The target was 7,8-dihydroneopterin aldolase from Porphyromonas, an enzyme of folate biosynthesis. Its binding site spanned strands, helices and loops.

Target sequence: MQIHPEQTISLTDLEFYSFHGVLEQERVVGAHYLVSLSVSGSFEDAMRNDSIEDTVNYAELHRIAQEEMASPSDLLEHVVYRILARIGDMDSRKQIKEATVSITKKAPPIASFQGSGASFTATAVF

Starting design, a 64-residue helical minibinder: SSEVYKKFLKAANKLVAEKGGKILTEEEEEALLEKYAGDDEELRKEFEEIFELLREHLEAWEAQ

Co-folded model of the target and the binder:
Amino acid sequence: MQIHPEQTISLTDLEFYSFHGVLEQERVVGAHYLVSLSVSGSFEDAMRNDSIEDTVNYAELHRIAQEEMASPSDLLEHVVYRILARIGDMDSRKQIKEATVSITKKAPPIASFQGSGASFTATAVF
Amino acid sequence: SSEVYKKFLKAANKLVAEKGGKILTEEEEEALLEKYAGDDEELRKEFEEIFELLREHLEAWEAQ
């Protein structure tokens, strides 16, 4: 059996209530957010050995998202940047080749808005 | 002052975020009022208006 050289760990639609935005009302009342993230890299040793030290701990990925979403920012772009930077910093074994973070603000304060939210997504290569 | 308002708002927002957007309890609101307004009745009234705005917004969201 030959395993492809790249695998992916994902956290999908993490829910947060946060106070990001440029408008004072956004900072006072907040909004519901969804955060999705994935990290791609080499996790074959974890697959073979059933060893937590050989993988990237998704509980740590969740903690990073939680902490950065709890720190208000004017731009979602900046929050995505902060999350991507910390994902790179946590990867002491250099297992992660690429990470993608997507943040969606549900019901953004846009006149006549009739969608499920406004999103920003970025991918970092390490 | 403006600085006290900003500190109050930051503390209130942090607590709402930690609760996942749930409405603050009367006990939680009183703790914030005591810490940031103390016995200043004008500040208490002002901060209570913020709690009313926040509660109304969060209730409207839950009704969806």

All structures and outcomes here were computed, and none was checked by experiment. Each round made swaps in the working design, the best binder so far, and was compared against it.

## Round 1

Gly20Ile + Gly21Asn + Leu53Phe altered binder glycines that grazed target Tyr17 (Gly20 also His32) and a leucine that brushed target Val29. The variant behaved in the model as a severely compromised binder. It could not be placed reliably, and no single swap could be blamed.

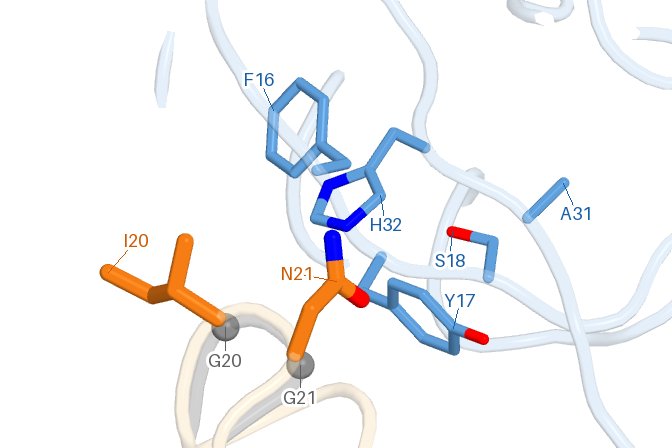
Gly20Ile and Gly21Asn overlaid on the earlier pose near target Tyr17 and His32, with old side chains gray, new ones orange and target residues blue. Here and below, any dashes link polar atoms that lie close in one sampled model; only those that persist from model to model count as bonds in the text.

## Round 2

Tyr5Phe + Val16Leu + Leu58Phe came next. Binder Tyr5 skimmed target Glu24 and Val28, Val16 rested against target Tyr17 and Phe19, and Leu58 also met that tyrosine. Predicted binding dropped. No dependable pose emerged, though the larger side chains may have crowded target Tyr17.

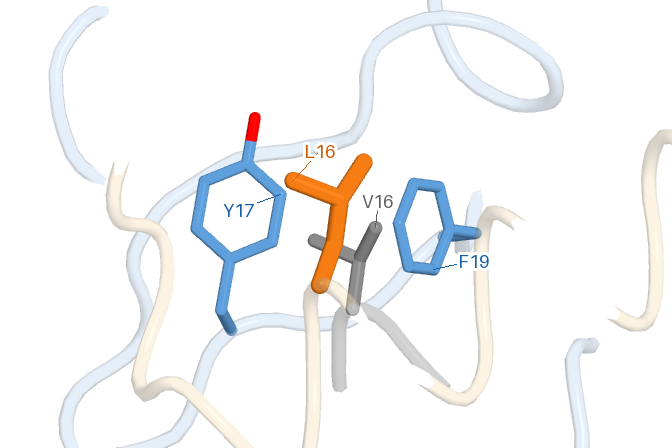
Val16Leu beside target Tyr17 and Phe19.

## Round 3

Asn13Leu replaced a first-helix residue that lay against target Phe19 and hydrogen-bonded to the backbone of target Arg27. The variant was predicted to bind far less avidly than the working design. Its placement was uncertain. Leucine is similar in size to asparagine but cannot make that bond, which probably mattered.

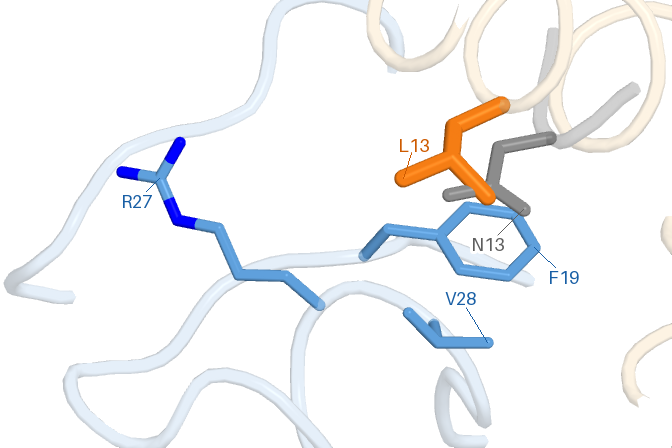
Asn13Leu with target Phe19, Arg27 and Val28.

## Round 4

Gly21Leu changed a loop glycine in faint contact with target Tyr17. The variant was modelled as a much poorer binder, with no trustworthy pose. Glycine permits backbone angles that other residues resist, so leucine may have distorted the binder's loop.

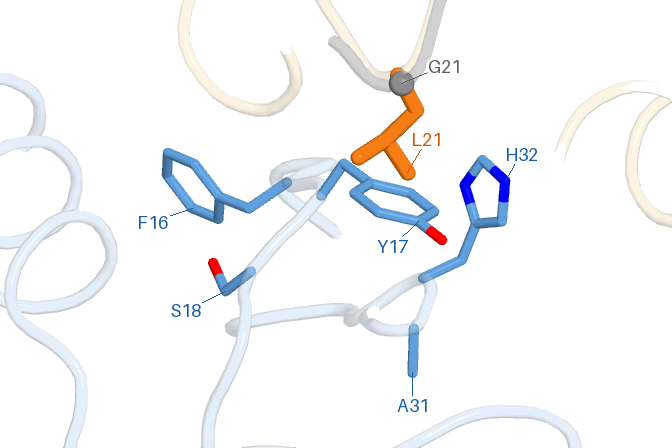
Gly21Leu overlaid on the earlier pose near target Phe16, Tyr17 and His32.

## Round 5

Leu9Val + Gly21Asn + Leu53His shortened a leucine resting on target Val28 and replaced residues that grazed target Tyr17 and Val29, respectively. Binding fell steeply, per the model, and no clear pose was found. Losing Gly21 could have sufficed, but the swaps were not separated.

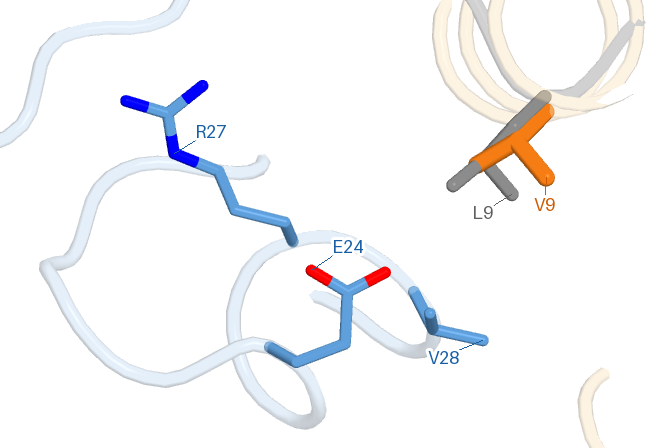
Leu9Val overlaid on the earlier pose near target Glu24, Arg27 and Val28.

## Round 6

Asn13Gln lengthened the amide side chain that touched target Phe19 and bonded to the Arg27 backbone. The variant was expected to bind far more avidly and became the working design.

Gln13 kept both interactions and added a hydrogen bond to the backbone of target Val28. In the third helix, binder Trp61 lost its hydrogen bond to target His32 but gained contact with Ala31, Pro108 and Pro109. The extra methylene probably let the amide reach the backbone while the binder settled more favorably.

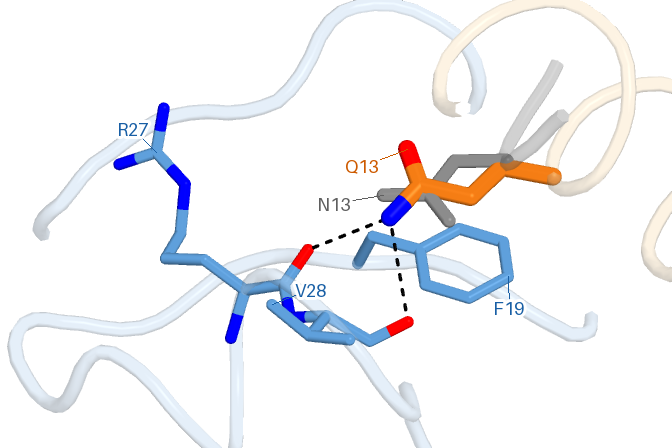
Asn13Gln with target Phe19, Arg27 and Val28.

## Round 7

Gly20Ala added a methyl group where the binder's loop skimmed target Tyr17 and His32. The variant was computed to be roughly equivalent to the working design and was not kept. Alanine made the same faint contacts, suggesting room for a small side chain but little to gain.

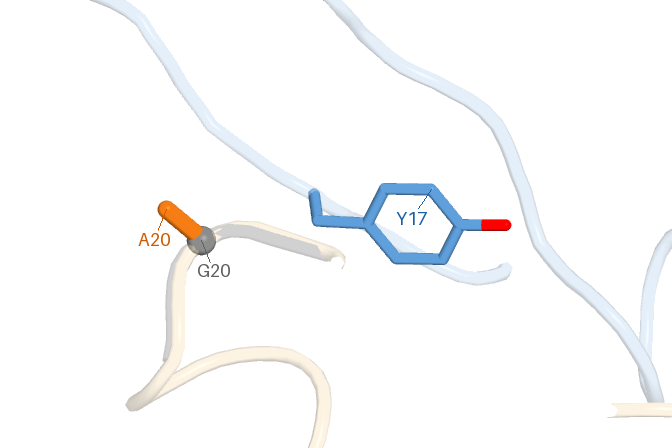
Gly20Ala beside target Tyr17.

## Round 8

Gln13Leu + Ala17Lys + Leu58Phe replaced the glutamine bonded to the target backbone, an alanine grazing target Tyr17 and Phe19, and a leucine against target Tyr17. Predicted binding dropped sharply, and the complex had no reliable arrangement. Leucine at position 13 had already been damaging alone and could explain this.

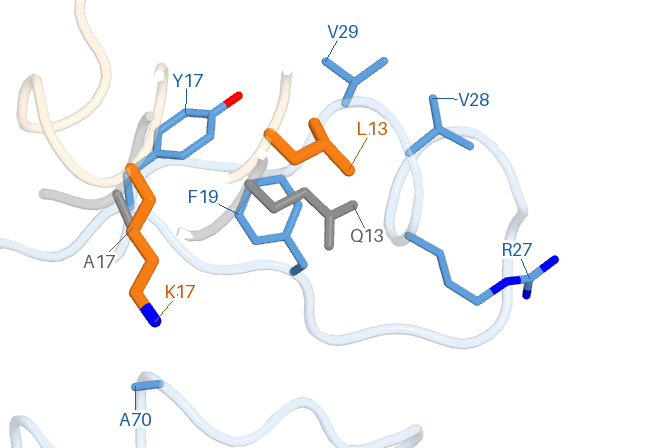
Gln13Leu and Ala17Lys near target Tyr17, Phe19 and Arg27.

## Round 9

Gly21Val + Leu58Met + Ala60Leu altered binder residues that, respectively, brushed target Tyr17 and His32, leaned on Tyr17, and met Pro109. The variant was predicted to bind much less avidly. The model could not position it confidently. Loss of Gly21 was again a suspect, though the other swaps may have contributed.

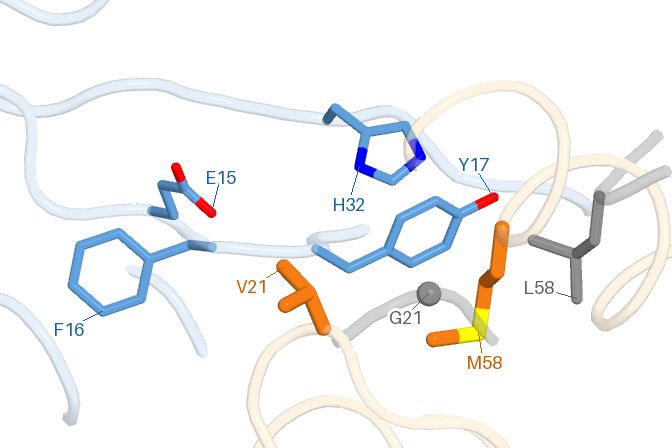
Gly21Val and Leu58Met near target Phe16, Tyr17 and His32.

## Round 10

Ala17Thr + Gly20Ile + Trp61Arg changed two residues that grazed target Tyr17, along with the tryptophan nestled among target Ala31, His32 and Lys106 through Pro109. In the model, the variant was a badly compromised binder.

Thr17 hydrogen-bonded to the backbone of target Tyr17, binder His57 gained a bond to the same residue, and Ile20 met target Glu15 and Phe16. Arg61, however, retained only His32. Losing the broad indole surface probably outweighed the additions, although that swap was not tested alone.

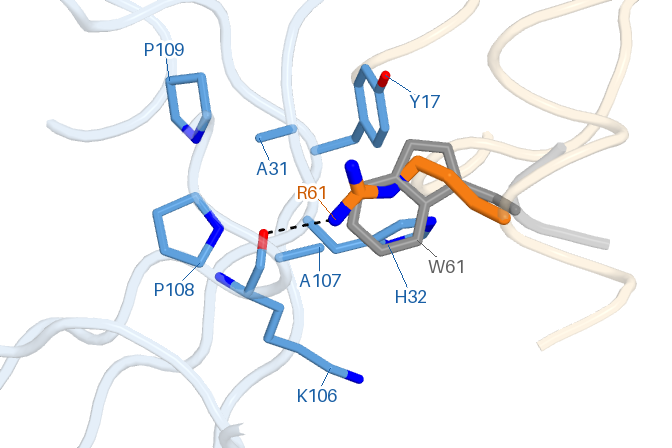
Trp61Arg among target Ala31, His32, Lys106 and Pro109.

## Round 11

Gln13Lys put a charged amine in place of the amide that lay against target Phe19 and bonded to the Arg27 and Val28 backbone. Modelled binding fell steeply.

Lys13 kept the Phe19 and Arg27 interactions but lost the Val28 bond, and binder Leu9 also lost contact with Val28. Unlike an amide, lysine can only donate hydrogen bonds, and its charge may have sat poorly near the arginine.

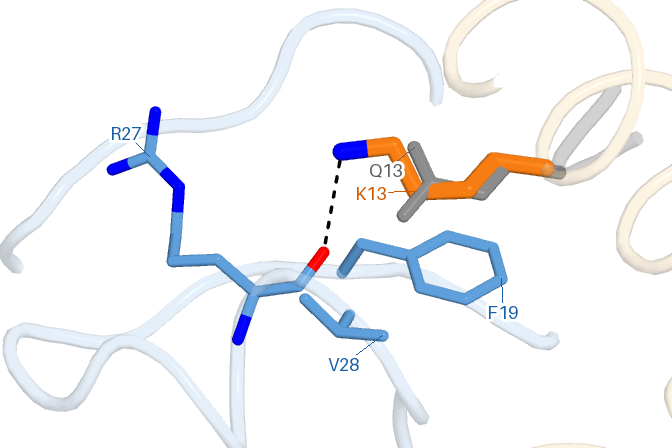
Gln13Lys with target Phe19, Arg27 and Val28.

## Round 12

Leu9Val + Gly20Glu + Trp61Phe changed the leucine on target Val28, the glycine skimming target Tyr17 and His32, and the tryptophan spanning target Ala31, His32 and Lys106 through Pro109. The variant was expected to bind far more weakly.

Val9 made no lasting contact, Glu20 approached the like-charged target Glu15, and Phe61 kept only His32 and Ala107. Binder Gln64 also lost its contact with target Pro109. Reduced packing and charge repulsion were both plausible causes.

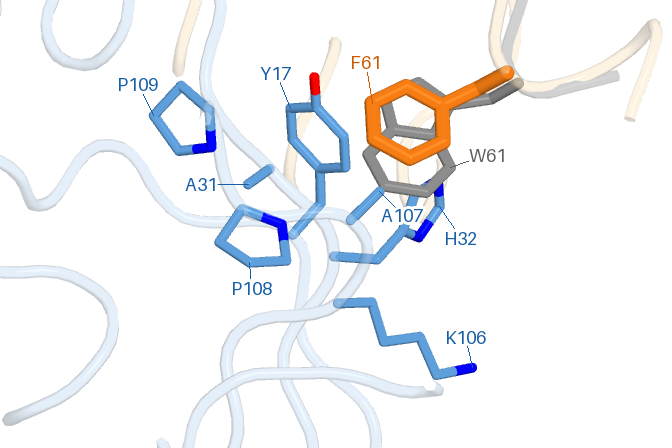
Trp61Phe among target His32, Ala107 and Pro109.

## Round 13

Glu56Asp shortened a third-helix residue with no persistent target contact. The variant behaved in the model much like the working design, which was retained. Aspartate likewise stayed clear of the target, probably explaining the neutral result.

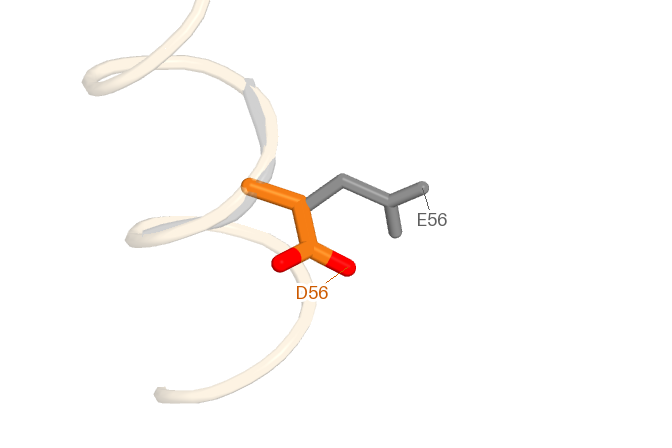
Glu56Asp, with no target residue close enough to be drawn.

## Round 14

Ala17Tyr placed a large aromatic side chain where the binder's first helix only brushed target Tyr17 and Phe19. Predicted binding rose, and the swap was carried forward.

The new tyrosine lay against target Phe16, Gln66, Met69 and Ala70 and hydrogen-bonded to the Gln66 backbone. Binder Tyr5 gained packing and a hydrogen bond with target Glu24, and Ile50 regained contact with target Val28. Bonds from binder Gln13 and His57 to the backbone of target Val28 and Gly30, respectively, were lost. The gain probably came from a ring covering surface beyond alanine's reach, with a hydroxyl to anchor it.

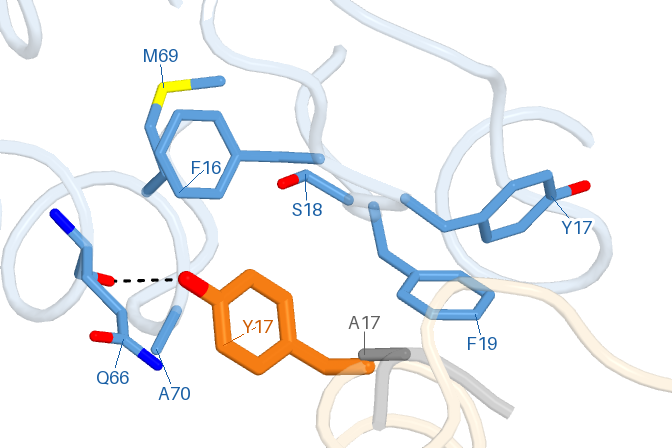
Ala17Tyr among target Phe16, Gln66, Met69 and Ala70.

## Round 15

Gln13Lys was tried on the updated design, where glutamine touched target Phe19 and bonded to the Arg27 backbone. The variant was predicted to bind far less avidly.

Lysine preserved both interactions but brought its positive charge close to Arg27, while binder Tyr5 lost its hold on target Glu24. With the Val28 bond already absent from the working design, repulsion looked the likelier explanation.

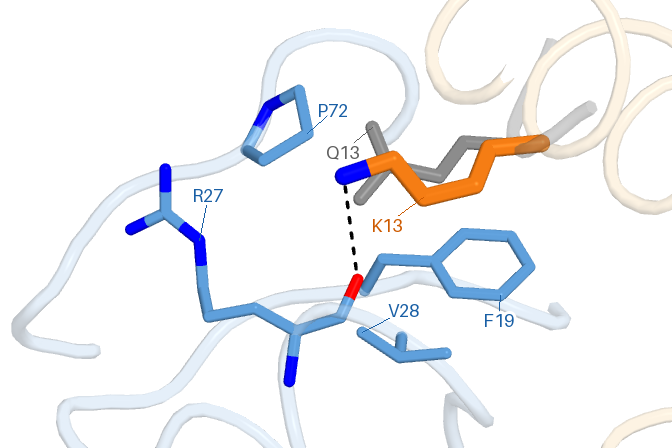
Gln13Lys near target Phe19, Arg27 and Pro72.

## Round 16

Gln13Val exchanged the same amide, set against target Phe19 and the Arg27 backbone, for a short, branched side chain. The variant was modelled as a far weaker binder and lacked a credible pose. Like leucine, valine offered no side-chain hydrogen bond, the probable cause.

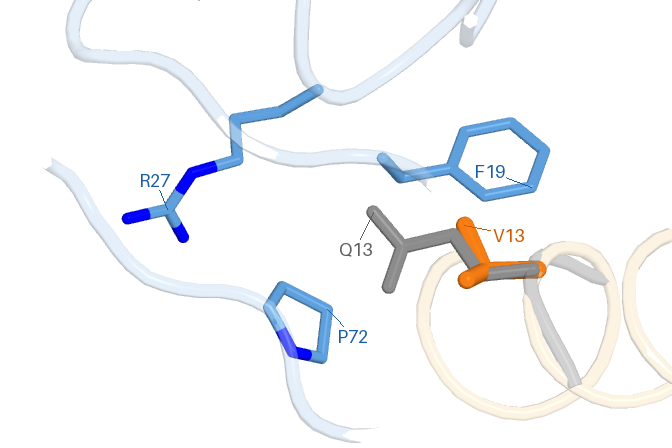
Gln13Val near target Phe19, Arg27 and Pro72.

## Round 17

Ser1Arg + Ala12Val + Leu53Glu changed two binder residues without lasting target contacts and a leucine resting on target Val29. Computed binding rose, and all three swaps entered the working design.

Arg1 formed a salt bridge with target Glu24, Val12 stayed off the interface, and Glu53 still met Val29, presumably through its methylene groups. The salt bridge was a plausible contributor, but no swap could be credited individually.

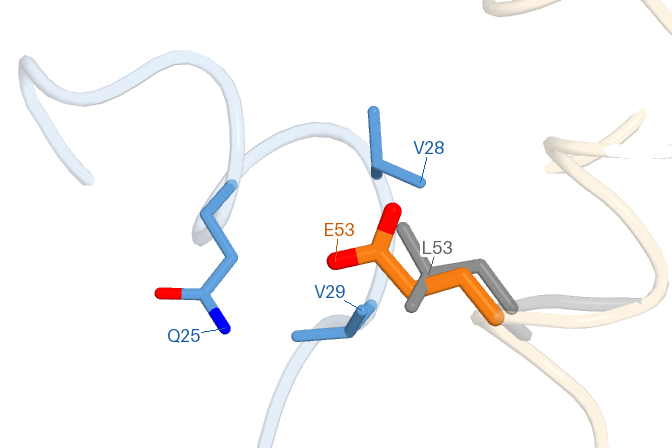
Leu53Glu near target Gln25, Val28 and Val29.

## Round 18

Tyr5Lys replaced the binder tyrosine that hydrogen-bonded to target Glu24. The variant was expected to bind less avidly than the working design.

Despite its complementary charge, lysine only grazed Glu24. Binder Arg1 lost its salt bridge, and Leu9 lost contact with target Arg27. The more rigid tyrosine may have helped hold this end of the helix in place.

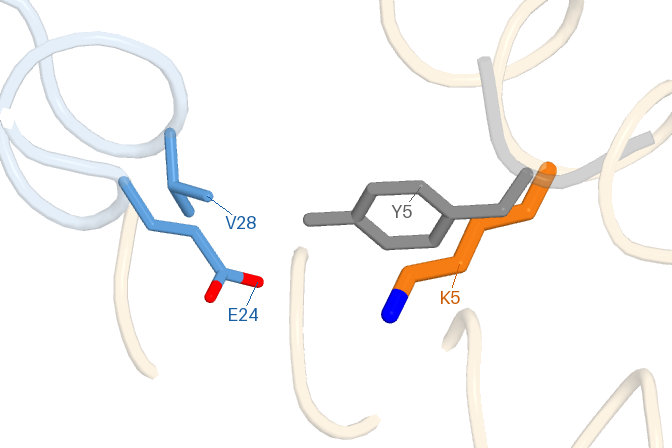
Tyr5Lys near target Glu24 and Val28.

## The final design

The best design overall came from round 17 and carried Ser1Arg + Ala12Val + Asn13Gln + Ala17Tyr + Leu53Glu. It was predicted to bind far better than the starting design, with a confidently modelled interface.

Final sequence: RSEVYKKFLKAVQKLVYEKGGKILTEEEEEALLEKYAGDDEELRKEFEEIFEELREHLEAWEAQ

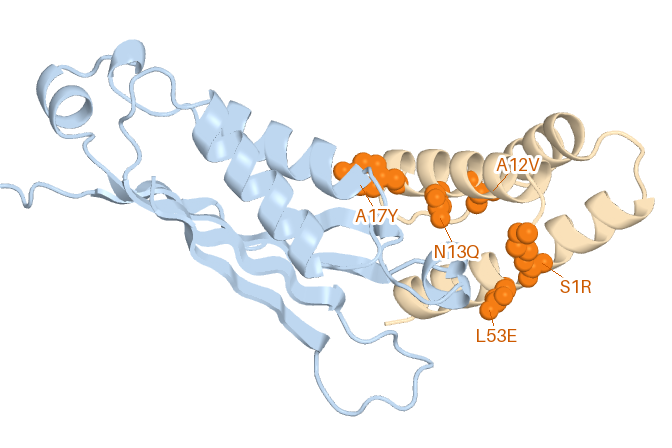
The final complex, with the target pale blue, the binder pale orange and side chains that differ from the start as orange spheres.

## What the target wanted

On the binder's first helix, the predictions favored a neutral amide at position 13, glutamine above asparagine, to meet target Phe19 and the Arg27 backbone. They also favored tyrosine at 17, reaching target Phe16, Gln66, Met69 and Ala70. Tyrosine at 5 and arginine at 1 engaged target Glu24, though the arginine was never tested alone.

The best model's broadest contact came from binder Trp61, which hydrogen-bonded to target Tyr17 and spanned Ala31, His32 and Lys106 through Pro109. Aliphatic side chains at binder positions 9, 16, 50, 54 and 58 covered target Tyr17, Phe19, Val28 and Val29, while binder His57 met Val29 and Ile110. Their individual contributions were not isolated.

The predictions favored keeping glycine at binder position 21 and glycine or alanine at 20. They argued against leucine, valine or lysine at 13, lysine at 5 and, on the weaker evidence of combined swaps, shortening Leu9 or replacing Trp61.